# Reading a Protein Interface: A Minibinder Against a CheX-like Domain

The target was a bacterial chemotaxis phosphatase CheX-like domain-containing protein, and the sequence shown may be only one domain of it. Proteins of the CheX family remove phosphate from the chemotaxis signalling protein CheY. All structures and outcomes in these notes were computed, not measured.

Target sequence: MLENLKAATFEVLETMFFLFPETLEGVAGLFHGPGVRAWVPIQGPKGLRVGLTVPLKMAQEMGANFLGISTDQLSQEKMEDVLKEAANMVAGAFLGREKASADFHLMPPQITILNLDEEKWEENGNHVLFAVDDYGMEVFLEKNGNS

The site combined greasy and acidic features. Its center was a target loop running from F18 to E22, with two phenylalanines, F18 and F20, available for contact. Beside it lay a helix carrying F10, E14 and T15. A second helix contributed A64, N65, F66 and L67 and ran into a loop with G68, I69 and S70. D133, on another loop, added a further negative charge.

The binder was a minibinder of 85 residues, and it met this site mainly through its helices 3 and 4.

Starting binder sequence: MTKAEELIAAVRAEAEKVKASGNDEDYSEELLEEMGERIAEMNLAEVKEARDKLIELMKEFGINGLFLLRVKAHIIERMEILRAQ

Predicted complex (target, then binder):
């Protein structure tokens, strides 16, 4: 599952966002300041969610570059829509690579703004940390709280 | 000039010709293949510079132009090769 999550992340970030994540150790120091977390609940035999967390500045760059506009023209709403779409694409690519049954359904993506300094940034069986240029990025696969 | 700057100057010139023609498909396949060969020789720093410059060009000419998307595909391919090393 974790290898397919990494592969889905590479596929989506490279093809859709022109970004090239690297799996490096010791990247926790790249996670500071305001951030954006977007995730997709997945309904199915197991309740899952797939998501990503990036620094706010990275989210703004992703939004502007994806839409083909300058950061000056990028509203918070448009930035959030792009990050939700990124999460949706990663979740879809992940399920495809897992050869998930037709019983798995992507639910509408959700998003929040957070302070990256208030989180612990550690890799484990559910969380992968990447370096993307000079930014830290997290991608995660978690059980929904009641699954 | 860096390899990325030289590449993007050539890419811009072709994008301008495509725009003037009004036909999104009116670009040289030979030039596109040449761009791919030049990108294939770039190291990681050079290809990231090319990526950044291509992003700005795509903002100028449109993110859905076929020629620029095919140049983007060459950069993606090169980055995948470099990651595998």
């Amino acid at each position: 599952m974790l290898e397919n999550l990494k592969a889905a992340t590479f596929e989506v970030l490279e093809t859709m966002f022109f970004l090239f994540p690297e799996t490096l150790e010791g990247v926790a120091g790249l996670f500071h300041g305001p951030g954006v977390r977007a995730w997709v609940p997945i309904q199915g035999p197991k309740g899952l969610r797939v998501g990503l967390t990036v620094p706010l500045k990275m989210a703004q760059e992703m939004g502007a570059n994806f839409l083909g506009i300058s950061t000056d023209q990028l509203s918070q709403e448009k930035m959030e829509d792009v990050l939700k779409e990124a999460a949706n694409m990663v979740a879809g690519a992940f399920l495809g690579r897992e050869k998930a049954s037709a019983d798995f359904h992507l639910m509408p993506p959700q998003i929040t703004i957070l302070n990256l300094d208030e989180e612990k940034w550690e890799e484990n069986g559910n969380h992968v940390l990447f370096a993307v240029d000079d930014y830290g990025m997290e991608v995660f696969l978690e059980k929904n709280g009641n699954s | 000039m860096t390899k990325a700057e030289e590449l993007i100057a050539a890419v811009r010139a072709e994008a301008e010709k495509v725009k003037a023609s009004g036909n999104d498909e009116d670009y040289s396949e030979e030039l596109l293949e040449e761009m791919g060969e030049r990108i294939a020789e770039m190291n990681l720093a050079e290809v990231k510079e090319a990526r950044d410059k291509l992003i700005e060009l795509m903002k100028e000419f449109g993110i859905n132009g076929l020629f620029l998307l095919r140049v983007k595909a060459h950069i993606i391919e090169r980055m995948e090769i470099l990651r595998a090393q």

In the starting model, binder residues R51, L54, I55, K72, I75 and I76 gathered around target F18. Binder K59 reached N65, G68 and I69, while K48 paired with E22 and R83 with E14. Each design below was compared with the reference, meaning the best-ranked binder up to that point. A change was carried forward only when its design ranked higher than the reference.

## Design 1: I63A

The change I63A shortened a greasy side chain in the loop after helix 3. It was predicted to destabilize the complex by a large margin, so the starting binder remained the reference.

In the reference, I63 rested against L67 of the target. A63 had no steady contact with the target, and binder K72, some distance away in sequence, also lost its hydrogen bond to the backbone of T15. The likely reason is size: alanine offers much less greasy surface than isoleucine to a leucine partner.

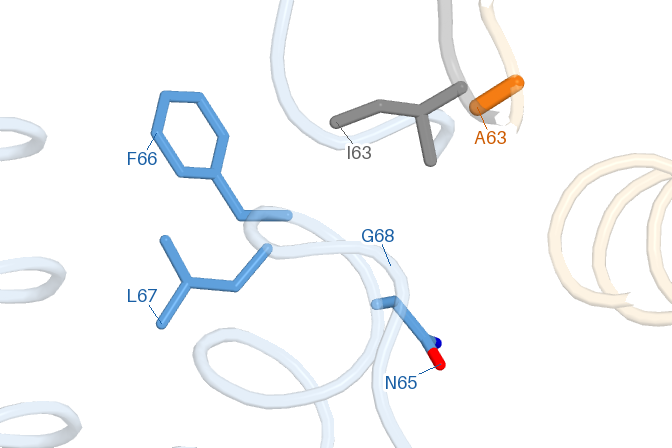
Close-up of I63A, with target residues N65, F66, L67 and G68. Only one of the repeated predictions is pictured each time, with dashes for its possible hydrogen bonds; the description keeps to bonds found in a majority of the models.

## Design 2: E80R

The change E80R reversed the charge of a side chain on helix 4. The design was predicted to stabilize the complex and ranked higher, so R80 was carried forward into the new reference.

E80 had sat close to E14 of the target, placing two negative charges near each other. R80 formed a salt bridge with the same E14. The inferred reason is simple electrostatics, with a repulsive pairing replaced by an attractive one.

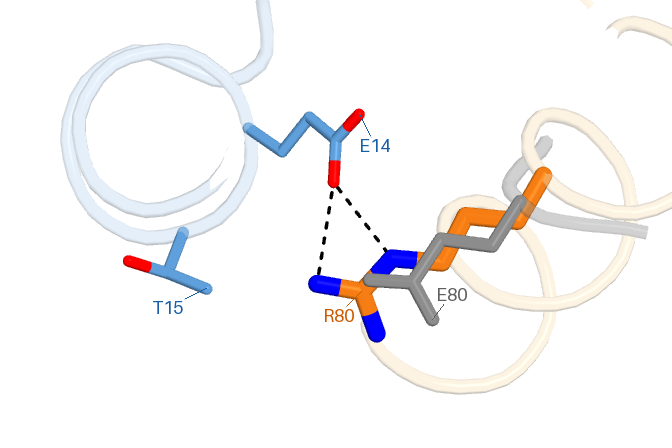
Close-up of E80R, with target residues E14 and T15.

## Design 3: L44K and M79F

Two changes were made together: L44K near the start of helix 3 and M79F on helix 4. The pair ranked higher than the reference and was predicted to stabilize the complex. Both were carried forward, alongside R80.

L44 had made little contact with target E22, whereas K44 formed a salt bridge with it. At position 79, methionine and phenylalanine both lay against F20. Binder K48 also gained a contact with D133. A positive charge facing E22 probably helped, but this design could not show how much of the gain belonged to either change.

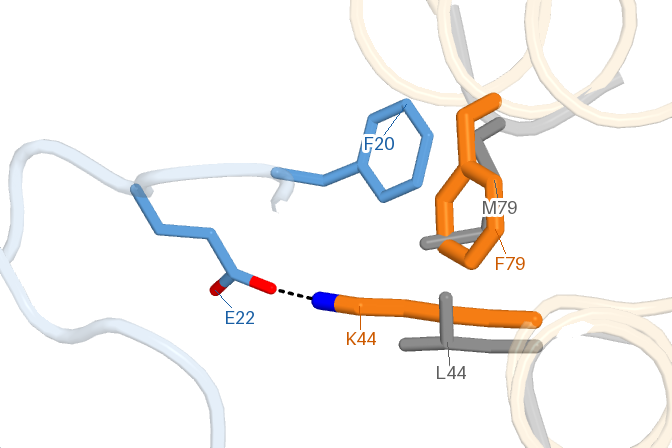
Close-up of M79F and L44K, with target residues F20 and E22.

## Design 4: R51Q

The change R51Q replaced a charged side chain in helix 3 with a neutral, polar one. The design ranked far lower, and the reference kept R51.

In the reference, R51 did several jobs at once: it hydrogen-bonded to the backbone of F18, lay against the F18 side chain and formed a salt bridge with D133. For Q51 the modelling gave no binding arrangement that could be trusted, so its new contacts could not be read. Glutamine carries no charge and cannot form that salt bridge, which is a plausible part of the predicted loss.

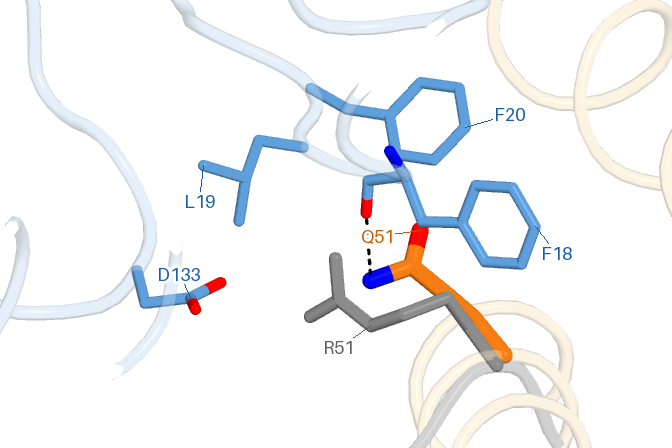
Close-up of R51Q, with target residues F18, L19, F20 and D133.

## Design 5: K72L

The change K72L put a greasy side chain in place of a lysine on helix 4. It was predicted to destabilize the complex strongly, and K72 stayed in the reference.

Both K72 and L72 touched target F18, so contact at the position itself was not lost. Around it, however, binder residues L54, I75 and I76 all lost their contacts with F18. The inference is that this spot favored a side chain with a polar, charged end, and that greasiness alone was a poor substitute.

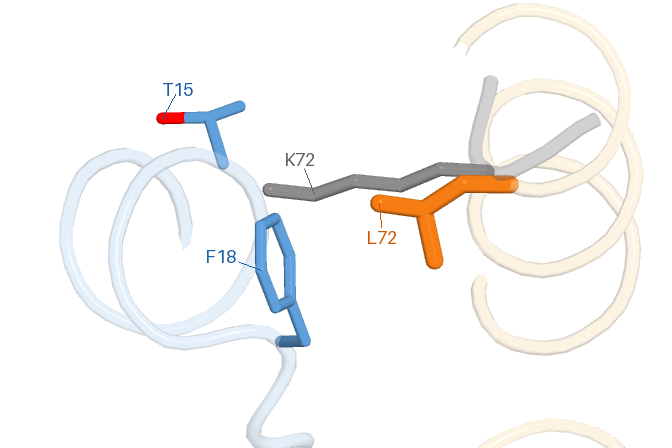
Close-up of K72L, with target residues T15 and F18.

## Design 6: A10V and K19A

Two changes were made on helix 1: A10V, which added a little greasy bulk, and K19A, which removed a long charged side chain. Together they left the predicted ranking about where it was, and neither was carried forward.

None of the four side chains involved, old or new, had a steady contact with the target. That fits the neutral result, since this helix lay outside the modelled interface. Because the changes were paired, small opposing effects could not be ruled out.

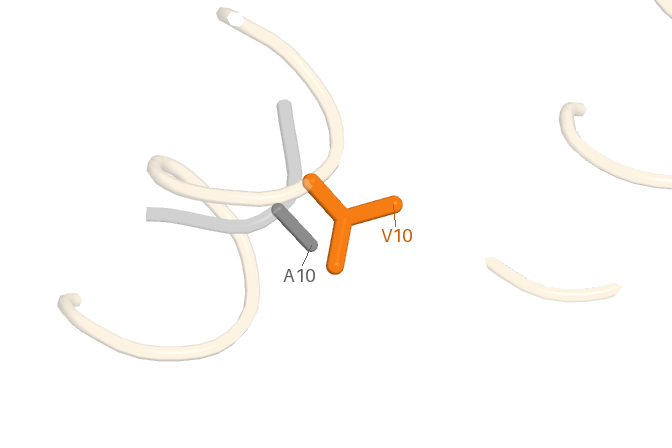
Close-up of A10V, with no target residue close enough to be drawn.

## Design 7: N43T

The change N43T exchanged one small polar residue for another in the loop before helix 3. The design ranked level with the reference, which was kept.

Neither N43 nor T43 had a steady contact with the target. Elsewhere, binder K48 lost its contact and its salt bridge with D133, yet the predicted outcome hardly moved. This was a useful control: losing the pairing between K48 and D133 was not, by itself, a sign of a poor ranking.

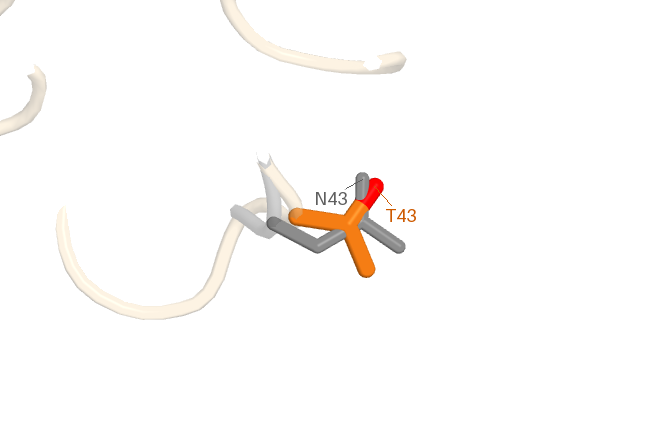
Close-up of N43T, with no target residue close enough to be drawn.

## Design 8: K72V

The change K72V tested a shorter greasy side chain at a position already seen with leucine. It ranked far lower than the reference, and K72 was retained again.

V72 still touched F18. Binder R51 gained a contact with F20, while K48 lost its contact and salt bridge with D133, a loss that had been harmless in design 7. The two greasy replacements differed in size but shared the absence of lysine's charge, and that shared feature is the likelier reason for both predicted losses.

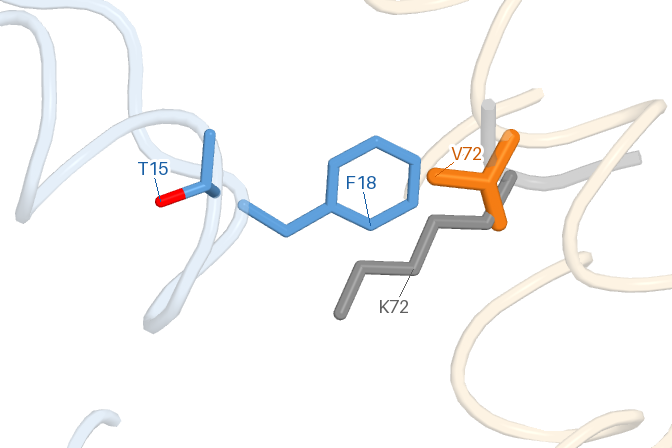
Close-up of K72V, with target residues T15 and F18.

## Design 9: I55K

The change I55K placed a positive charge in the greasy part of helix 3. It was predicted to destabilize the complex by a large margin, and I55 stayed.

I55 had touched both F18 and N65 of the target. K55 kept the contact with F18 but lost the one with N65, and K48 again lost its links to D133. A charged side chain is costly to bring against a greasy surface, which probably explains much of the result.

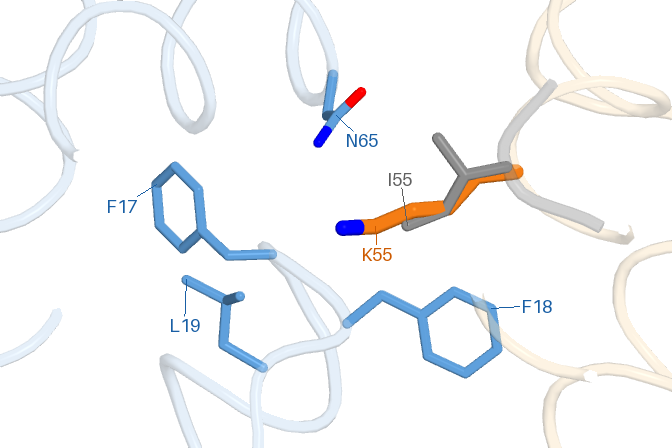
Close-up of I55K, with target residues F17, F18, L19 and N65.

## Design 10: F79I

The change F79I replaced an aromatic ring on helix 4 with a branched, greasy side chain. The design ranked far lower, so F79 remained in the reference.

I79 still touched target F20. Binder K48 moved its salt bridge from D133 to E22, and R51 gained a contact with F20. With these contacts partly balancing out, the clearest difference was the ring itself: phenylalanine can stack against another phenylalanine in ways that isoleucine cannot. That remains an inference.

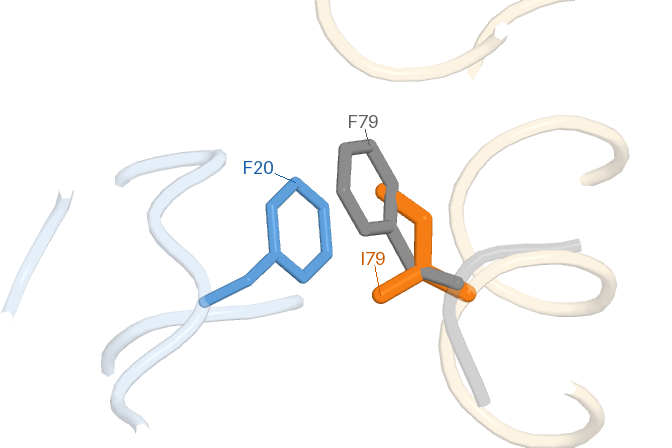
Close-up of F79I, with target residue F20.

## Design 11: I55L and V71I

Two changes were combined: I55L on helix 3 and V71I on helix 4. The pair ranked lower than the reference and was predicted to destabilize the complex, so neither was kept.

L55 touched the same two target residues as I55, namely F18 and N65. Position 71 had no steady contact before or after. The contacts therefore did not explain the result, and the design could not say which change was responsible.

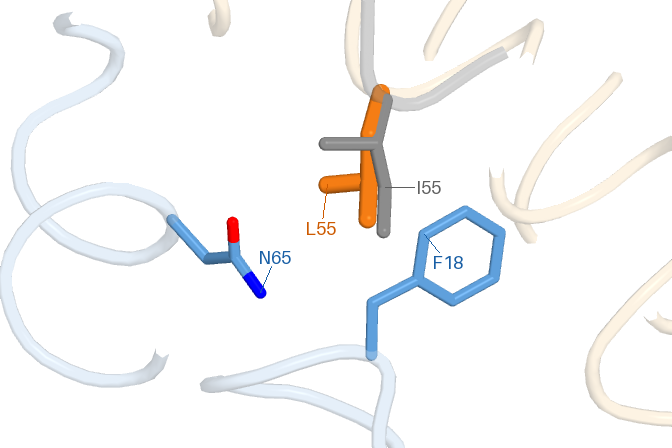
Close-up of I55L, with target residues F18 and N65.

## Design 12: F79L

The change F79L returned to helix 4 with another greasy side chain that lacked a ring. It was predicted to destabilize the complex, though by less than F79I, and the reference was unchanged.

L79 kept the contact with F20. K48 gained a salt bridge with E22 and lost a contact with D133. As with isoleucine, touching F20 was evidently not enough for a good ranking, and the missing aromatic ring is the most economical explanation for both designs.

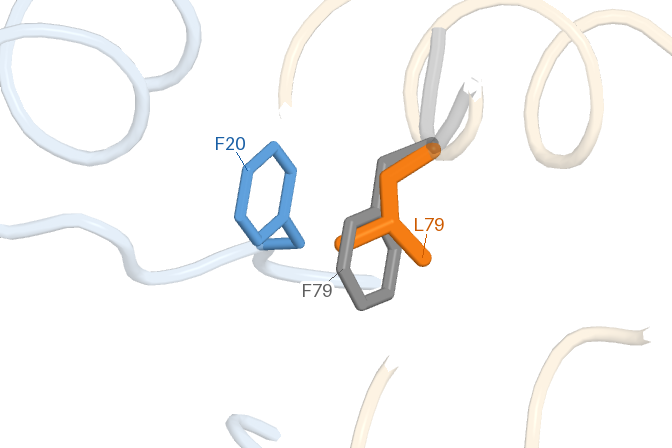
Close-up of F79L, with target residue F20.

## Design 13: L54I and K59Y

Two changes were made on helix 3: L54I, which altered the shape of a greasy side chain, and K59Y, which traded a lysine for a tyrosine. Together they ranked far lower than the reference, and both were dropped.

I54 still touched F18. Y59 kept a hydrogen bond to N65 and its contacts with G68 and I69, but no longer lay against N65. Nearby, I55 lost its own contact with N65, and K48 lost its salt bridge with D133. The weakened grip on N65 may have contributed, but the two changes could not be separated.

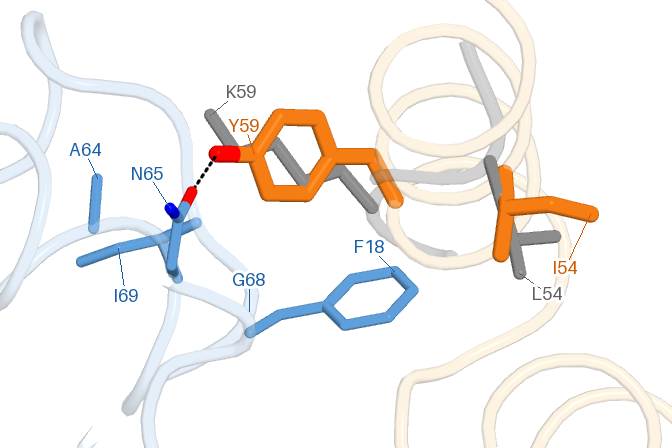
Close-up of K59Y and L54I, with target residues F18, A64, N65, G68 and I69.

## Design 14: R51H and L54F

Two changes were again made on helix 3: R51H and L54F. The pair was predicted to destabilize the complex strongly, leaving R51 and L54 in place.

H51 retained the hydrogen bond to the backbone of F18 and touched both F18 and F20, but the salt bridge with D133 was gone. F54 still met F18, and binder M58 gained a contact there. Greasy contact had thus been kept or increased while a charged pairing was lost. Histidine is a weaker positive charge than arginine, which may have mattered, although L54F could have contributed too.

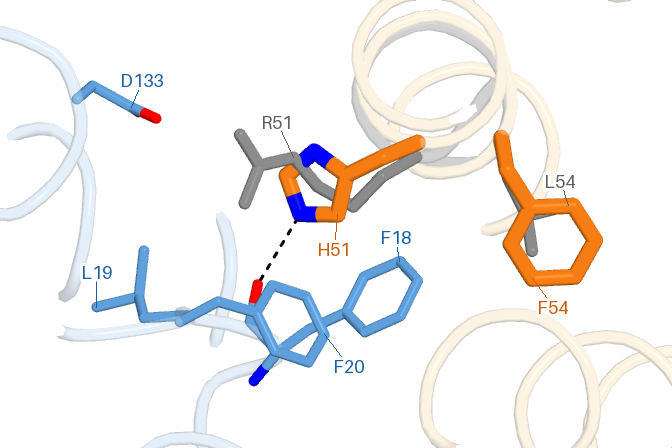
Close-up of R51H and L54F, with target residues F18, L19, F20 and D133.

## Design 15: K53L and I55L

The changes K53L and I55L, both on helix 3, were tried together. The design ranked lower than the reference, which stood as before.

Position 53 had no steady contact with the target in either form, and L55 again touched F18 and N65 just as I55 had. The contacts gave no explanation. I55L had now appeared in two lower-ranked pairs, which raised suspicion about it without proving its role.

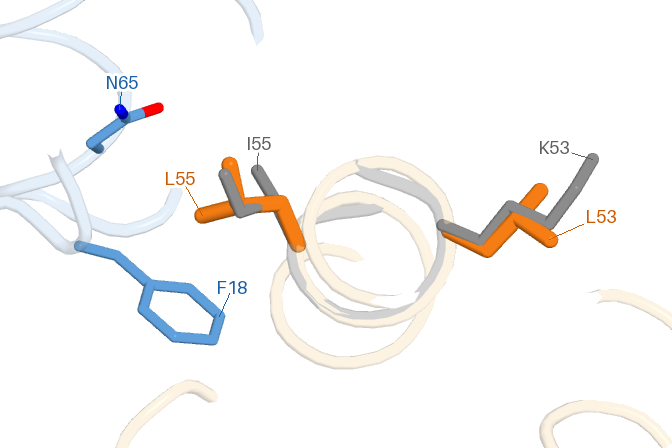
Close-up of I55L and K53L, with target residue F18 and N65.

## Design 16: I75L

The change I75L swapped two greasy side chains of equal atom count but different branching on helix 4. It was predicted to stabilize the complex and ranked higher, so L75 joined K44, F79 and R80 in the new reference.

Both I75 and L75 touched F18. The differences appeared around them: binder V47 and R51 gained contacts with F20, F79 gained one with E22, and K48 lost one with D133. A plausible reading is that the different side-chain shape let its neighbors settle more fully around F20.

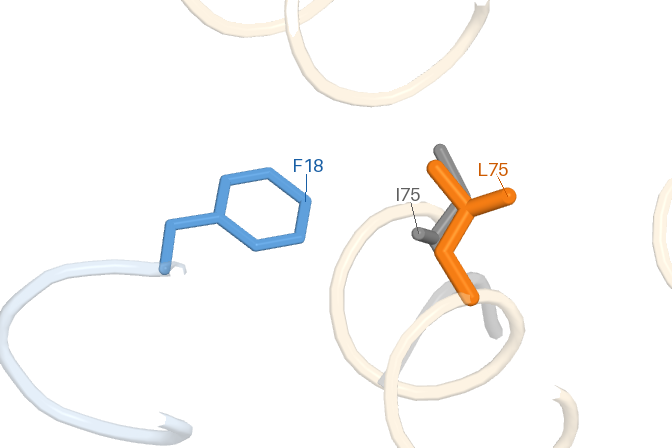
Close-up of I75L, with target residue F18.

## Design 17: R83P

The change R83P removed a long, charged side chain near the end of helix 4. The design ranked lower than the reference, and R83 was kept.

R83 had touched F10, formed a salt bridge with E14 and hydrogen-bonded to the backbone of P21. P83 had no steady contact with the target. Proline's small, uncharged side chain could not replace those interactions, which is the likely source of the predicted loss.

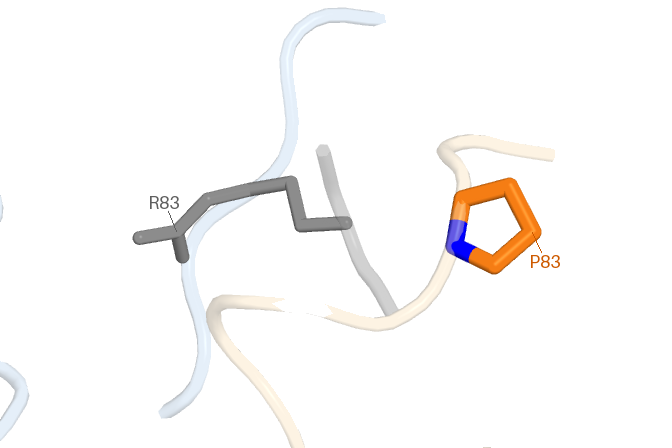
Close-up of R83P, with the old binder laid onto the new pose and no target residue close enough to be drawn.

## Design 18: R80M

The change R80M replaced arginine on helix 4 with a long but uncharged side chain. It was predicted to destabilize the complex, and R80 remained.

M80 still touched E14, but the salt bridge was lost. Binder I76 gained a contact with T15, while K72 and R83 lost their hydrogen bonds to the backbones of T15 and P21. Seen with E80R, this suggests that a positive charge facing E14 mattered more than contact alone.

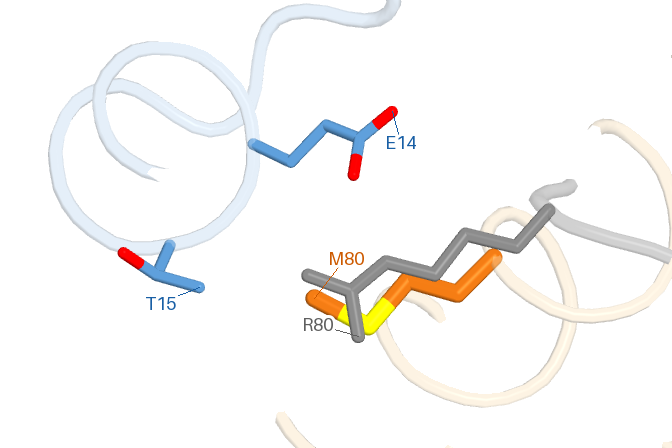
Close-up of R80M, with target residues E14 and T15.

## The best-ranked binder

The best design overall was design 16, which carried L44K, I75L, M79F and E80R. It ranked far higher than the starting binder, and its interface was modelled with confidence. Whether it binds in reality is unknown.

Best-ranked binder sequence: MTKAEELIAAVRAEAEKVKASGNDEDYSEELLEEMGERIAEMNKAEVKEARDKLIELMKEFGINGLFLLRVKAHLIERFRILRAQ

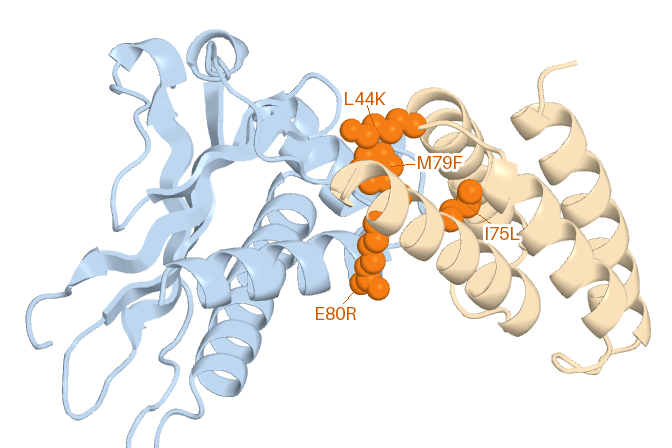
The whole final complex, with the target in pale blue, the binder in pale orange and the side chains that differ from the start as orange spheres.

## What this target wants from a binder

The predictions favored a greasy core ringed by positive charge. Around target F18, the best model used L54, I55 and L75. I55 should stay greasy, since lysine there ranked far lower; leucine also appeared only in lower-ranked pairs, so isoleucine is the safer choice. L54 was changed only alongside other residues, so its own preference is unsettled. At position 75, leucine was favored over isoleucine.

Against F20, position 79 favored an aromatic side chain. Isoleucine and leucine both ranked lower despite touching F20, while the gain over methionine came together with L44K.

The acidic residues called for positive partners. R80 and R83 faced E14, K44 and K48 faced E22, and R51 and K48 faced D133. The evidence was clearest for R80, where both a negative and an uncharged side chain ranked lower, and for R51, where glutamine alone ranked far lower. K44 was tested only in a pair, and K48 was never changed directly. K72 should also remain a lysine, because greasy replacements ranked far lower even though they still touched F18.

At the edge, K59 reached N65, G68 and I69, but its only test was paired. I63 mattered against L67 in the starting binder, though that contact was not among those of the best model.

The predictions advised against negative charge near E14, lysine within the greasy core, and trading the arginines for neutral side chains. They also showed that keeping a contact is not the same as keeping its chemistry.